Target, the bacterial Veg protein: MKNSLSEIRKKIEAHLGEKVRVRANKGRKKIEEKYGVLEETYPCLFTVKIVEAGHKVSYSYAELLTREVEVELCSTRQKIL

Starting binder, a nanobody (VHH): QVQLVESGGGLVQAGGSLRLSCAASGFTGPIIVWWWYRQAPGKEREWVAAIWVGDDWKWYADSVKGRFTISRDNAKNTVYLQMNSLKPEDTAVYYCNVLAKRGGYGMEDYWGQGTQVTVSA

Computed backbone of the complex, before any changes:
């Protein structure tokens, strides 16, 4: 079953306030990992408040679909999507 | 009403120690993460340390690792920053910041007013 943007948004919304690990593929095998809290959702993107800098970063649902970004719940170690 | 009150700042000689506190009150939902930030004169505010409430997971900026310890007291709804081996470079206003759930849906971000730490040579 394909995930629509609204279905992906609902999955993220179910975990607002949870600690996550975000892995971003920057290309050329550069993997960045950041820890944060799922903060808010919007129609095409969601935000994470990042621990290290304390600022918010947005990620699109498209980046989740392409695996350019992965979000893992720290409590269960399960990936969202 | 929501309040974050920092305390424990002051003047200390290099090599000394201070313990900062930030007491929270008036929140309608649970606090999820506590942060400490600092801002030196003429510089951007920078992150210092963080602690997750659920599992007490702690994370520190590289500049303070091994010298600062973040902790909290469950009963007092208070976060602490134990600062050891202080250096003049640690001179700054230190801010408490929290991310908390609202009484309904979503998250709220709150900041304290700050407490001054001055480290003399």
């Amino acid at each position: 079953m394909k995930n629509s943007l609204s279905e992906i948004r609902k999955k993220i919304e179910a975990h607002l306030g949870e600690k996550v690990r975000v892995r971003a593929n920057k290309g050329r095998k550069k993997i960045e990992e950041k820890y944060g809290v799922l903060e808010e959702t919007y129609p095409c993107l969601f935000t994470v408040k990042i621990v290290e800098a304390g600022h918010k970063v947005s990620y699109s649902y498209a980046e989740l679909l392409t695996r350019e970004v992965e979000v893992e719940l720290c409590s269960t170690r399960q990936k969202i999507l | 009403q929501v309040q974050l009150v920092e305390s424990g700042g002051g003047l200390v000689q290099a090599g000394g120690s201070l313990r900062l506190s930030c007491a929270a009150s008036g929140f309608t939902g649970p606090i999820i993460v506590w942060w400490w930030y600092r801002q030196a004169p003429g510089k951007e505010r920078e992150w210092v340390a963080a602690i997750w409430v659920g599992d007490d997971w702690k994370w520190y900026a590289d500049s303070v690792k091994g010298r600062f310890t973040i902790s909290r007291d469950n009963a007092k709804n208070t976060v602490y920053l134990q600062m050891n081996s202080l250096k003049p470079e640690d001179t700054a206003v230190y801010y408490c910041n929290v991310l908390a759930k609202r009484g309904g849906y979503g998250m709220e971000d709150y900041w304290g007013q700050g407490t001054q730490v001055t480290v003399s040579a």

The site comprised the target's strand residues Gly17, Glu18, Lys19, Tyr35, Val37, Leu38, Glu39, Lys49, Ile50, Gly54 and Lys56, and its loop residues Leu16, Val51, Glu52, Ala53 and Cys74. All structures and binding outcomes here were computed rather than measured.

Every substitution was made in the nanobody, numbered sequentially along its chain, and compared with the baseline, the best design so far. The first baseline was the starting binder, which could not be placed reliably on the target.

## Round 1

With Met107 to Lys in CDR3, the complex was predicted to be less stable. A hydrophobic side chain became positively charged, but neither version had a reliable pose to explain the loss.

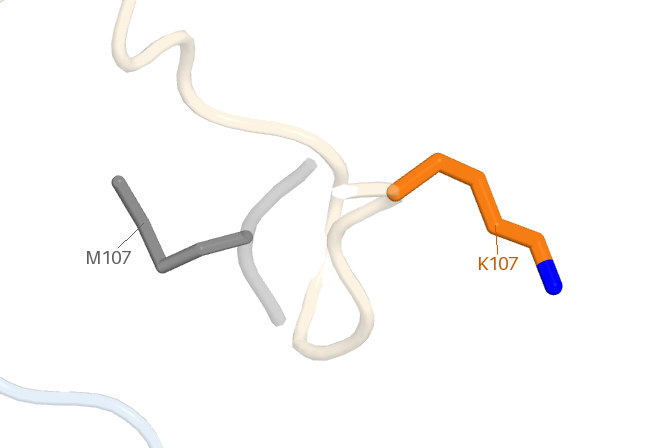
Met107 to Lys, with the old binder overlaid on the new pose and no target residue near enough to draw; close-ups show old side chains in gray, new ones in orange and target residues in blue. In every panel, a dashed line is a polar contact in that particular model; the text goes by what most predictions agree on, which may be fewer bonds.

## Round 2

Leu99 to Arg in CDR3 weakened the modelled interaction. A compact nonpolar side chain gave way to a long cationic one, and the binder's placement remained uncertain.

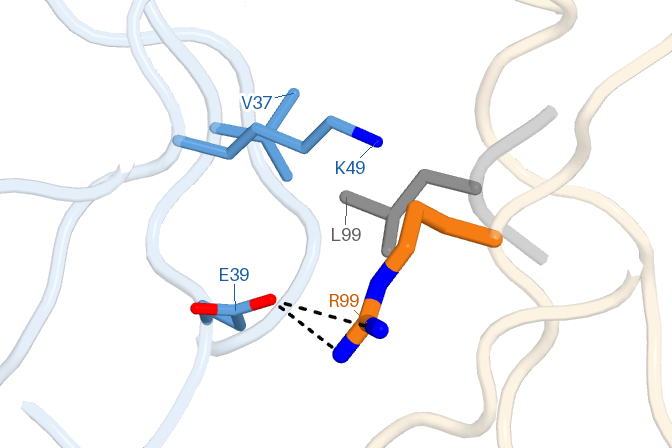
Leu99 to Arg, with target Val37, Glu39 and Lys49.

## Round 3

Trp52 to Asp in CDR2 impaired predicted binding. Exchanging an indole for a small carboxylate removed much nonpolar surface, although no dependable contacts linked this to the result.

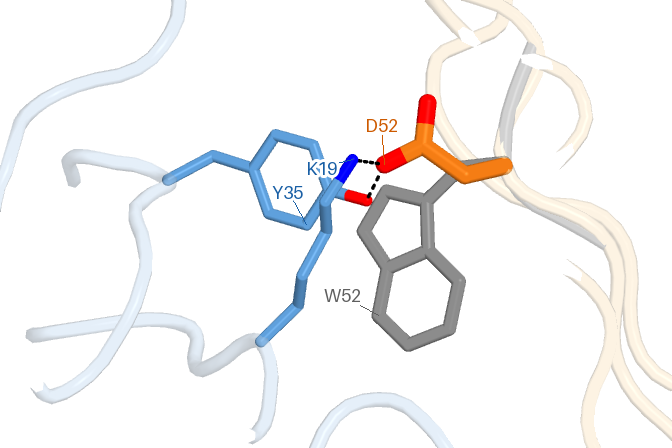
Trp52 to Asp, with target Lys19 and Tyr35 and the old binder overlaid on the new pose.

## Round 4

Val33 to Gln in CDR1 was likely detrimental to binding, according to the prediction. The longer, polar side chain left the pose unresolved.

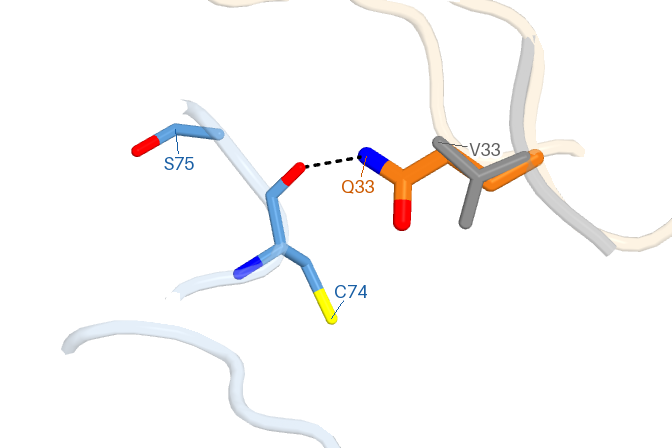
Val33 to Gln, with target Cys74 and Ser75 and the old binder overlaid on the new pose.

## Round 5

Given Trp35 to Gln in CDR1, binding was expected to diminish. Glutamine retained a hydrogen-bond donor but lacked the aromatic face; neither residue's contacts could be established.

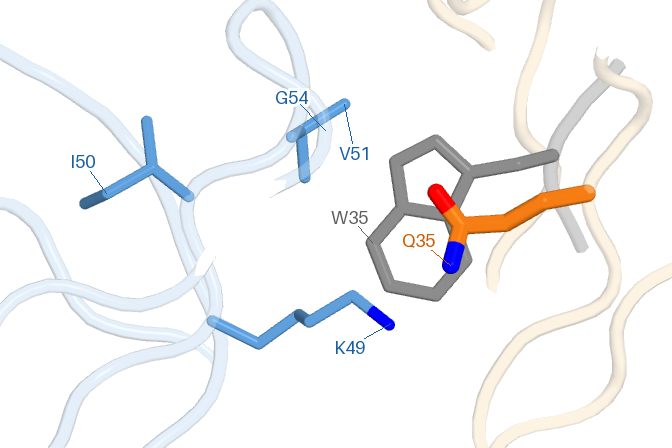
Trp35 to Gln, with target Lys49, Ile50, Val51 and Gly54.

## Round 6

When the binder acquired Trp35 to Tyr in CDR1, together with Asn97 to Tyr and Asp109 to Gln in CDR3, the computed complex was less stable. The set shrank one aromatic side chain, added another and removed a charge. With no settled pose, their effects could not be separated.

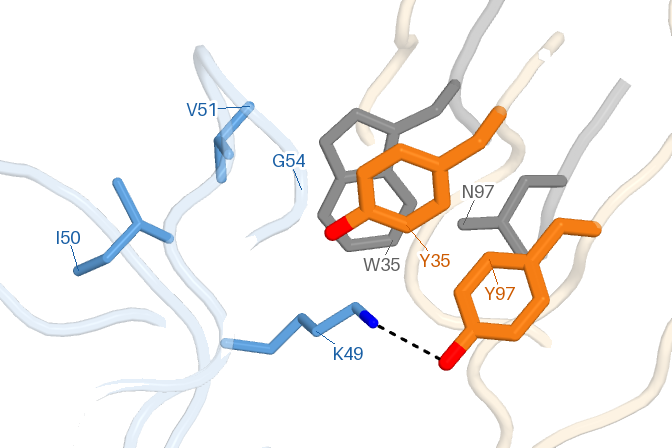
Trp35 to Tyr and Asn97 to Tyr, with target Lys49, Ile50, Val51 and Gly54.

## Round 7

The effect of Asn97 to Thr in CDR3 was a weaker predicted interaction. Threonine was also small and polar, but offered a hydroxyl on a branched side chain instead of an amide. No trustworthy pose accounted for the difference.

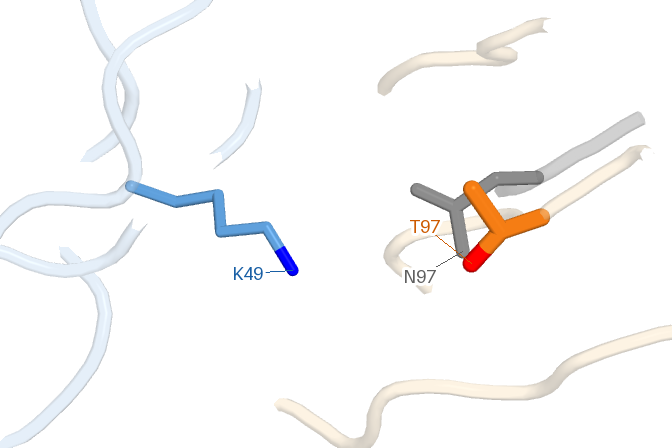
Asn97 to Thr, with target Lys49.

## Round 8

Trp35 to Tyr in CDR1, combined with Trp52 to Gln and Asp55 to Trp in CDR2, impaired modelled binding. Two indoles were removed and another replaced a carboxylate. Placement stayed ambiguous, and no single substitution could be blamed.

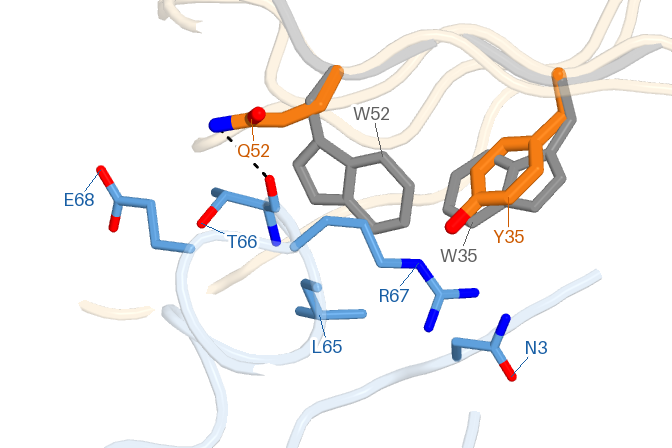
Trp52 to Gln and Trp35 to Tyr, with target Asn3 and Leu65 through Glu68 and the old binder overlaid on the new pose.

## Round 9

Asp55 to Leu in CDR2, with Leu99 to Val and Tyr105 to Pro in CDR3, was predicted to be detrimental to binding. The set removed a charge, shortened an aliphatic side chain and constrained the CDR3 backbone, again without a credible pose to interpret.

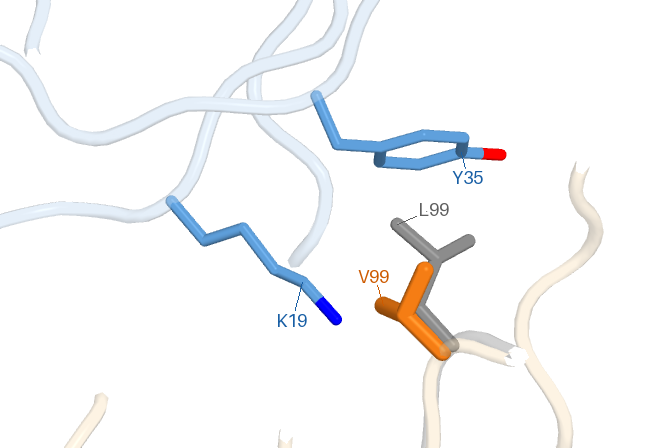
Leu99 to Val, with target Lys19 and Tyr35 and the old binder overlaid on the new pose.

## Round 10

Given Asp109 to Gly in CDR3, expected binding was essentially unaltered. Removing the acidic side chain did not settle the pose, and the starting binder remained the baseline.

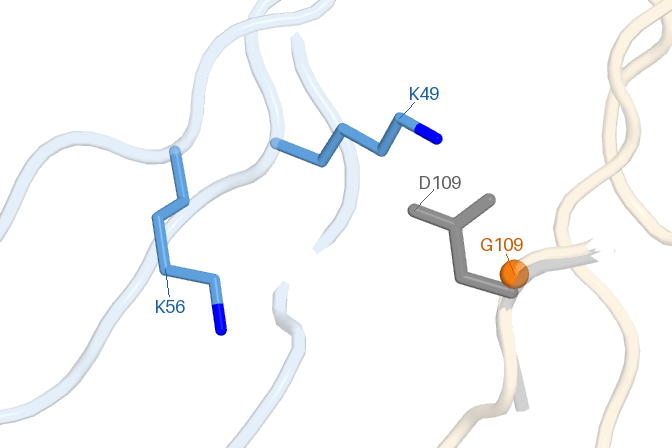
Asp109 to Gly, with target Lys49 and Lys56.

## Round 11

With Lys101 to Arg in CDR3, the complex was predicted to be more stable. A reliable pose emerged, in which Arg101 hydrogen-bonded to the backbone of target Leu16. Both residues were cationic, so the gain probably reflected the guanidinium group's longer reach and additional donors rather than charge. This design became the baseline.

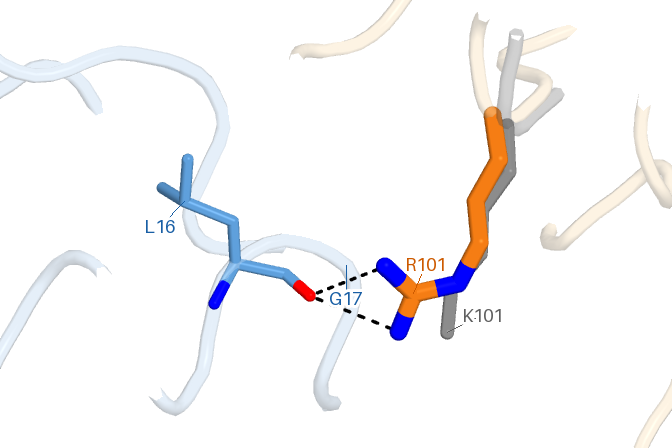
Lys101 to Arg, with target Leu16 and Gly17.

## Round 12

Trp35 to Asp in CDR1 weakened the computed interaction. The tryptophan had rested against target Lys49 and Val51 and hydrogen-bonded to the Val51 backbone; with aspartate, the pose became uncertain. The indole's combination of broad surface and a donor probably mattered, consistent with the earlier decline on replacing it with glutamine.

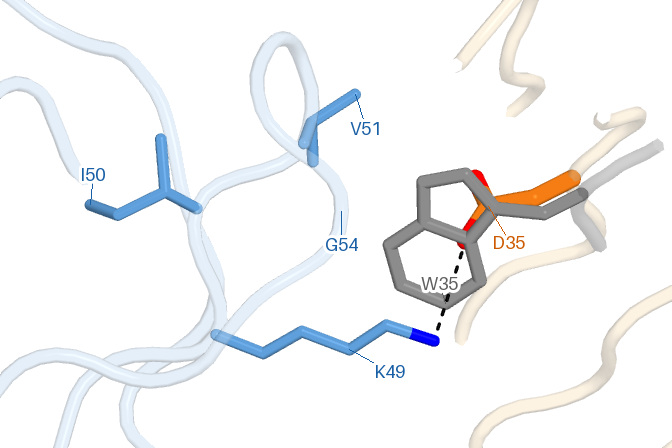
Trp35 to Asp, with target Lys49, Ile50, Val51 and Gly54.

## Round 13

Met107 to Tyr in CDR3 impaired predicted binding. Methionine had lain against target Gly17 and Glu39, whereas the tyrosine variant had no dependable placement. Since lysine had also fared worse, this position seemed to suit a side chain that was both flexible and uncharged.

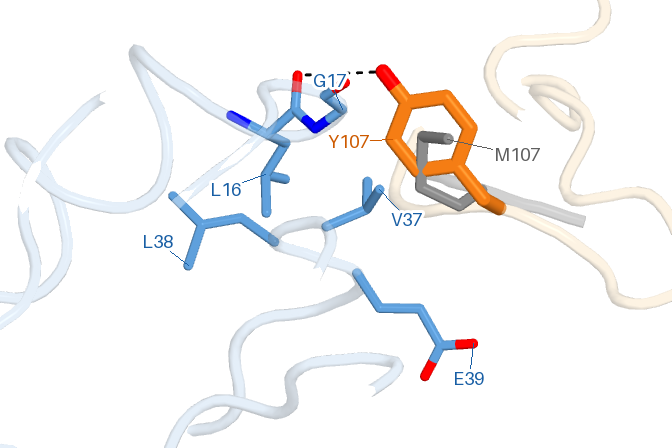
Met107 to Tyr, with target Leu16, Gly17, Val37, Leu38 and Glu39.

## Round 14

Val33 to Met in CDR1 was predicted to be roughly neutral for binding. Valine had only grazed target Val37, while methionine packed against target Val51. Binder Ile32 gained packing with target Gly17, and binder Asp109 formed a salt bridge with target Lys56. However, binder Trp52 traded target Val51 for Glu18, and binder Trp59 lost target Tyr35. Gains and losses apparently cancelled, and Val33 was retained.

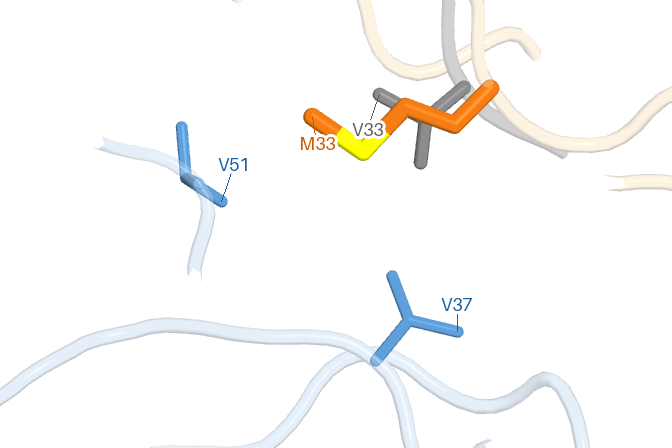
Val33 to Met, with target Val37 and Val51.

## Round 15

Given Ile32 to Asn in CDR1, binding was expected to improve greatly. Isoleucine had merely brushed target Gly17 and Val37, whereas asparagine hydrogen-bonded to the Gly17 backbone and packed against target Lys19. A small amide plausibly suited this accessible stretch of backbone better than a hydrocarbon did.

The surrounding interface also shifted. Binder Val33, Trp35 and Trp52 gained packing with target Val51, Gly54 and Tyr35, respectively. Binder Tyr37 lost a hydrogen bond to the target Gly54 backbone, binder Trp52 left target Val37, and binder Asp55 lost its salt bridge with target Lys19. Asn32 joined Arg101 in the baseline.

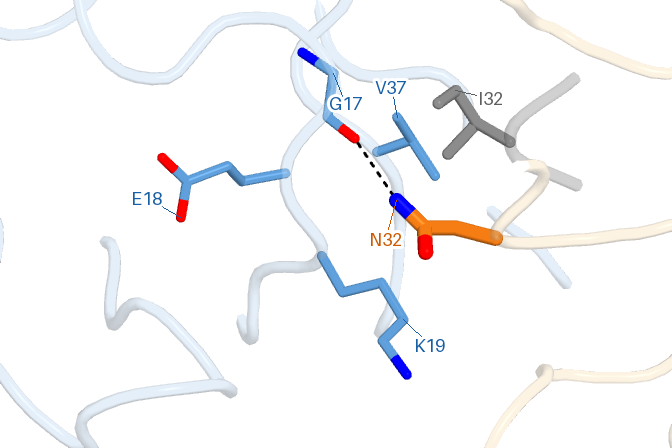
Ile32 to Asn, with target Gly17, Glu18, Lys19 and Val37.

## Round 16

When the binder acquired Asn32 to Asp in CDR1, with Asn97 to Trp and Leu99 to His in CDR3, the modelled complex was far less stable. Asn32 had engaged target Gly17 and Lys19, Asn97 had hydrogen-bonded to target Lys49, and Leu99 had packed against target Val37, Glu39 and Lys49. The variant had no reliable pose. Loss of the amide donor at 32, crowding at 97 and added polarity at 99 could each have contributed, and the baseline was kept.

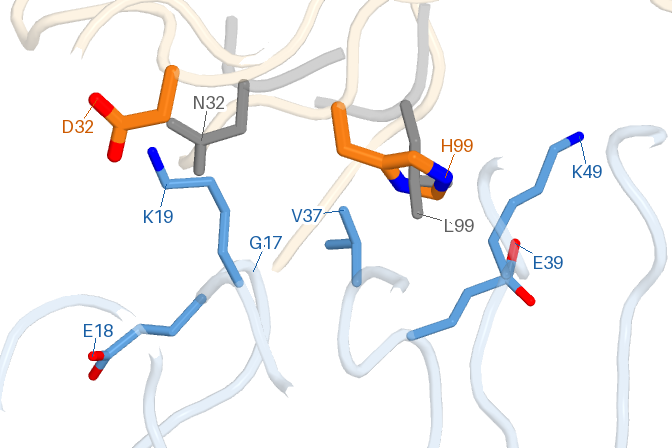
Leu99 to His and Asn32 to Asp, with target Gly17, Glu18, Lys19, Val37, Glu39 and Lys49.

## Round 17

Trp52 to Met, Asp55 to Glu and Trp57 to Phe, all in CDR2, together strengthened the predicted interaction. Met52 kept the tryptophan's packing against target Lys19 and Tyr35 but gave up Gly36, Val51 and Cys74. Asp55 had lacked a steady partner, whereas Glu55 formed a salt bridge with target Lys19, plausibly through its extra length. Phe57 preserved packing against target Tyr35, which binder Trp59 now also contacted. All three substitutions were kept, although none could be credited individually.

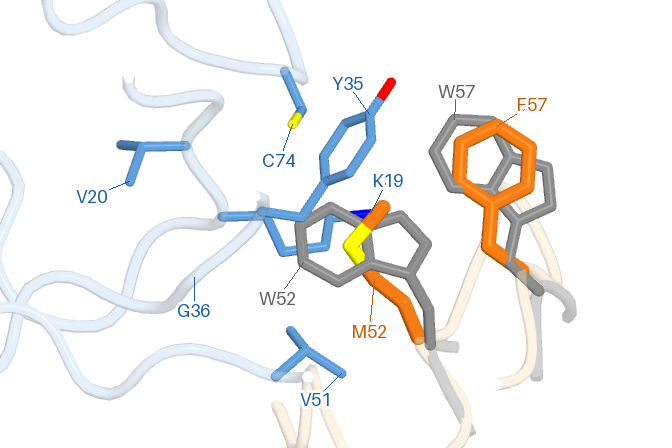
Trp52 to Met and Trp57 to Phe, with target Lys19, Val20, Tyr35, Gly36, Val51 and Cys74.

## Final design and target preferences

The best design carried Ile32 to Asn, Trp52 to Met, Asp55 to Glu, Trp57 to Phe and Lys101 to Arg. Its interface was confidently modelled, and its predicted binding was far better than that of the starting binder.

Final sequence: QVQLVESGGGLVQAGGSLRLSCAASGFTGPINVWWWYRQAPGKEREWVAAIMVGEDFKWYADSVKGRFTISRDNAKNTVYLQMNSLKPEDTAVYYCNVLARRGGYGMEDYWGQGTQVTVSA

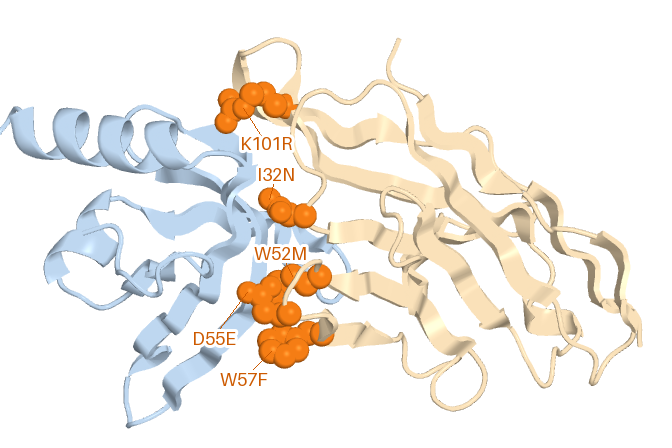
The final complex, with the target in pale blue, the binder in pale orange and side chains differing from the start as orange spheres.

The predictions favored hydrogen-bond donors directed at the target backbone: binder Asn32 at Gly17, Arg101 at Leu16 and Trp35 at Val51. They also favored nonpolar cover, with binder Val33, Trp35, Ala50 and Trp59 around target Val51, and binder Met52, Phe57 and Trp59 around target Tyr35. Binder Leu99 and Met107 covered the stretch around target Val37, Glu39 and Gly17, while framework Trp47 rested against target Glu52 and Ala53.

The target's lysines took polar or acidic partners. Target Lys19 met binder Glu55 and the Val53 backbone, and target Lys49 met binder Asn97. Binder Asp109 formed salt bridges with target Lys49 and Lys56 but lay near the like-charged Glu39, and its value was uncertain because its removal had been neutral before a pose emerged.

The predictions argued against replacing binder Trp35 or Asn97, against glutamine at 33 or tyrosine at 107, and against putting charge at the packing positions 52, 99 and 107, although several of these results came from designs without a reliable pose.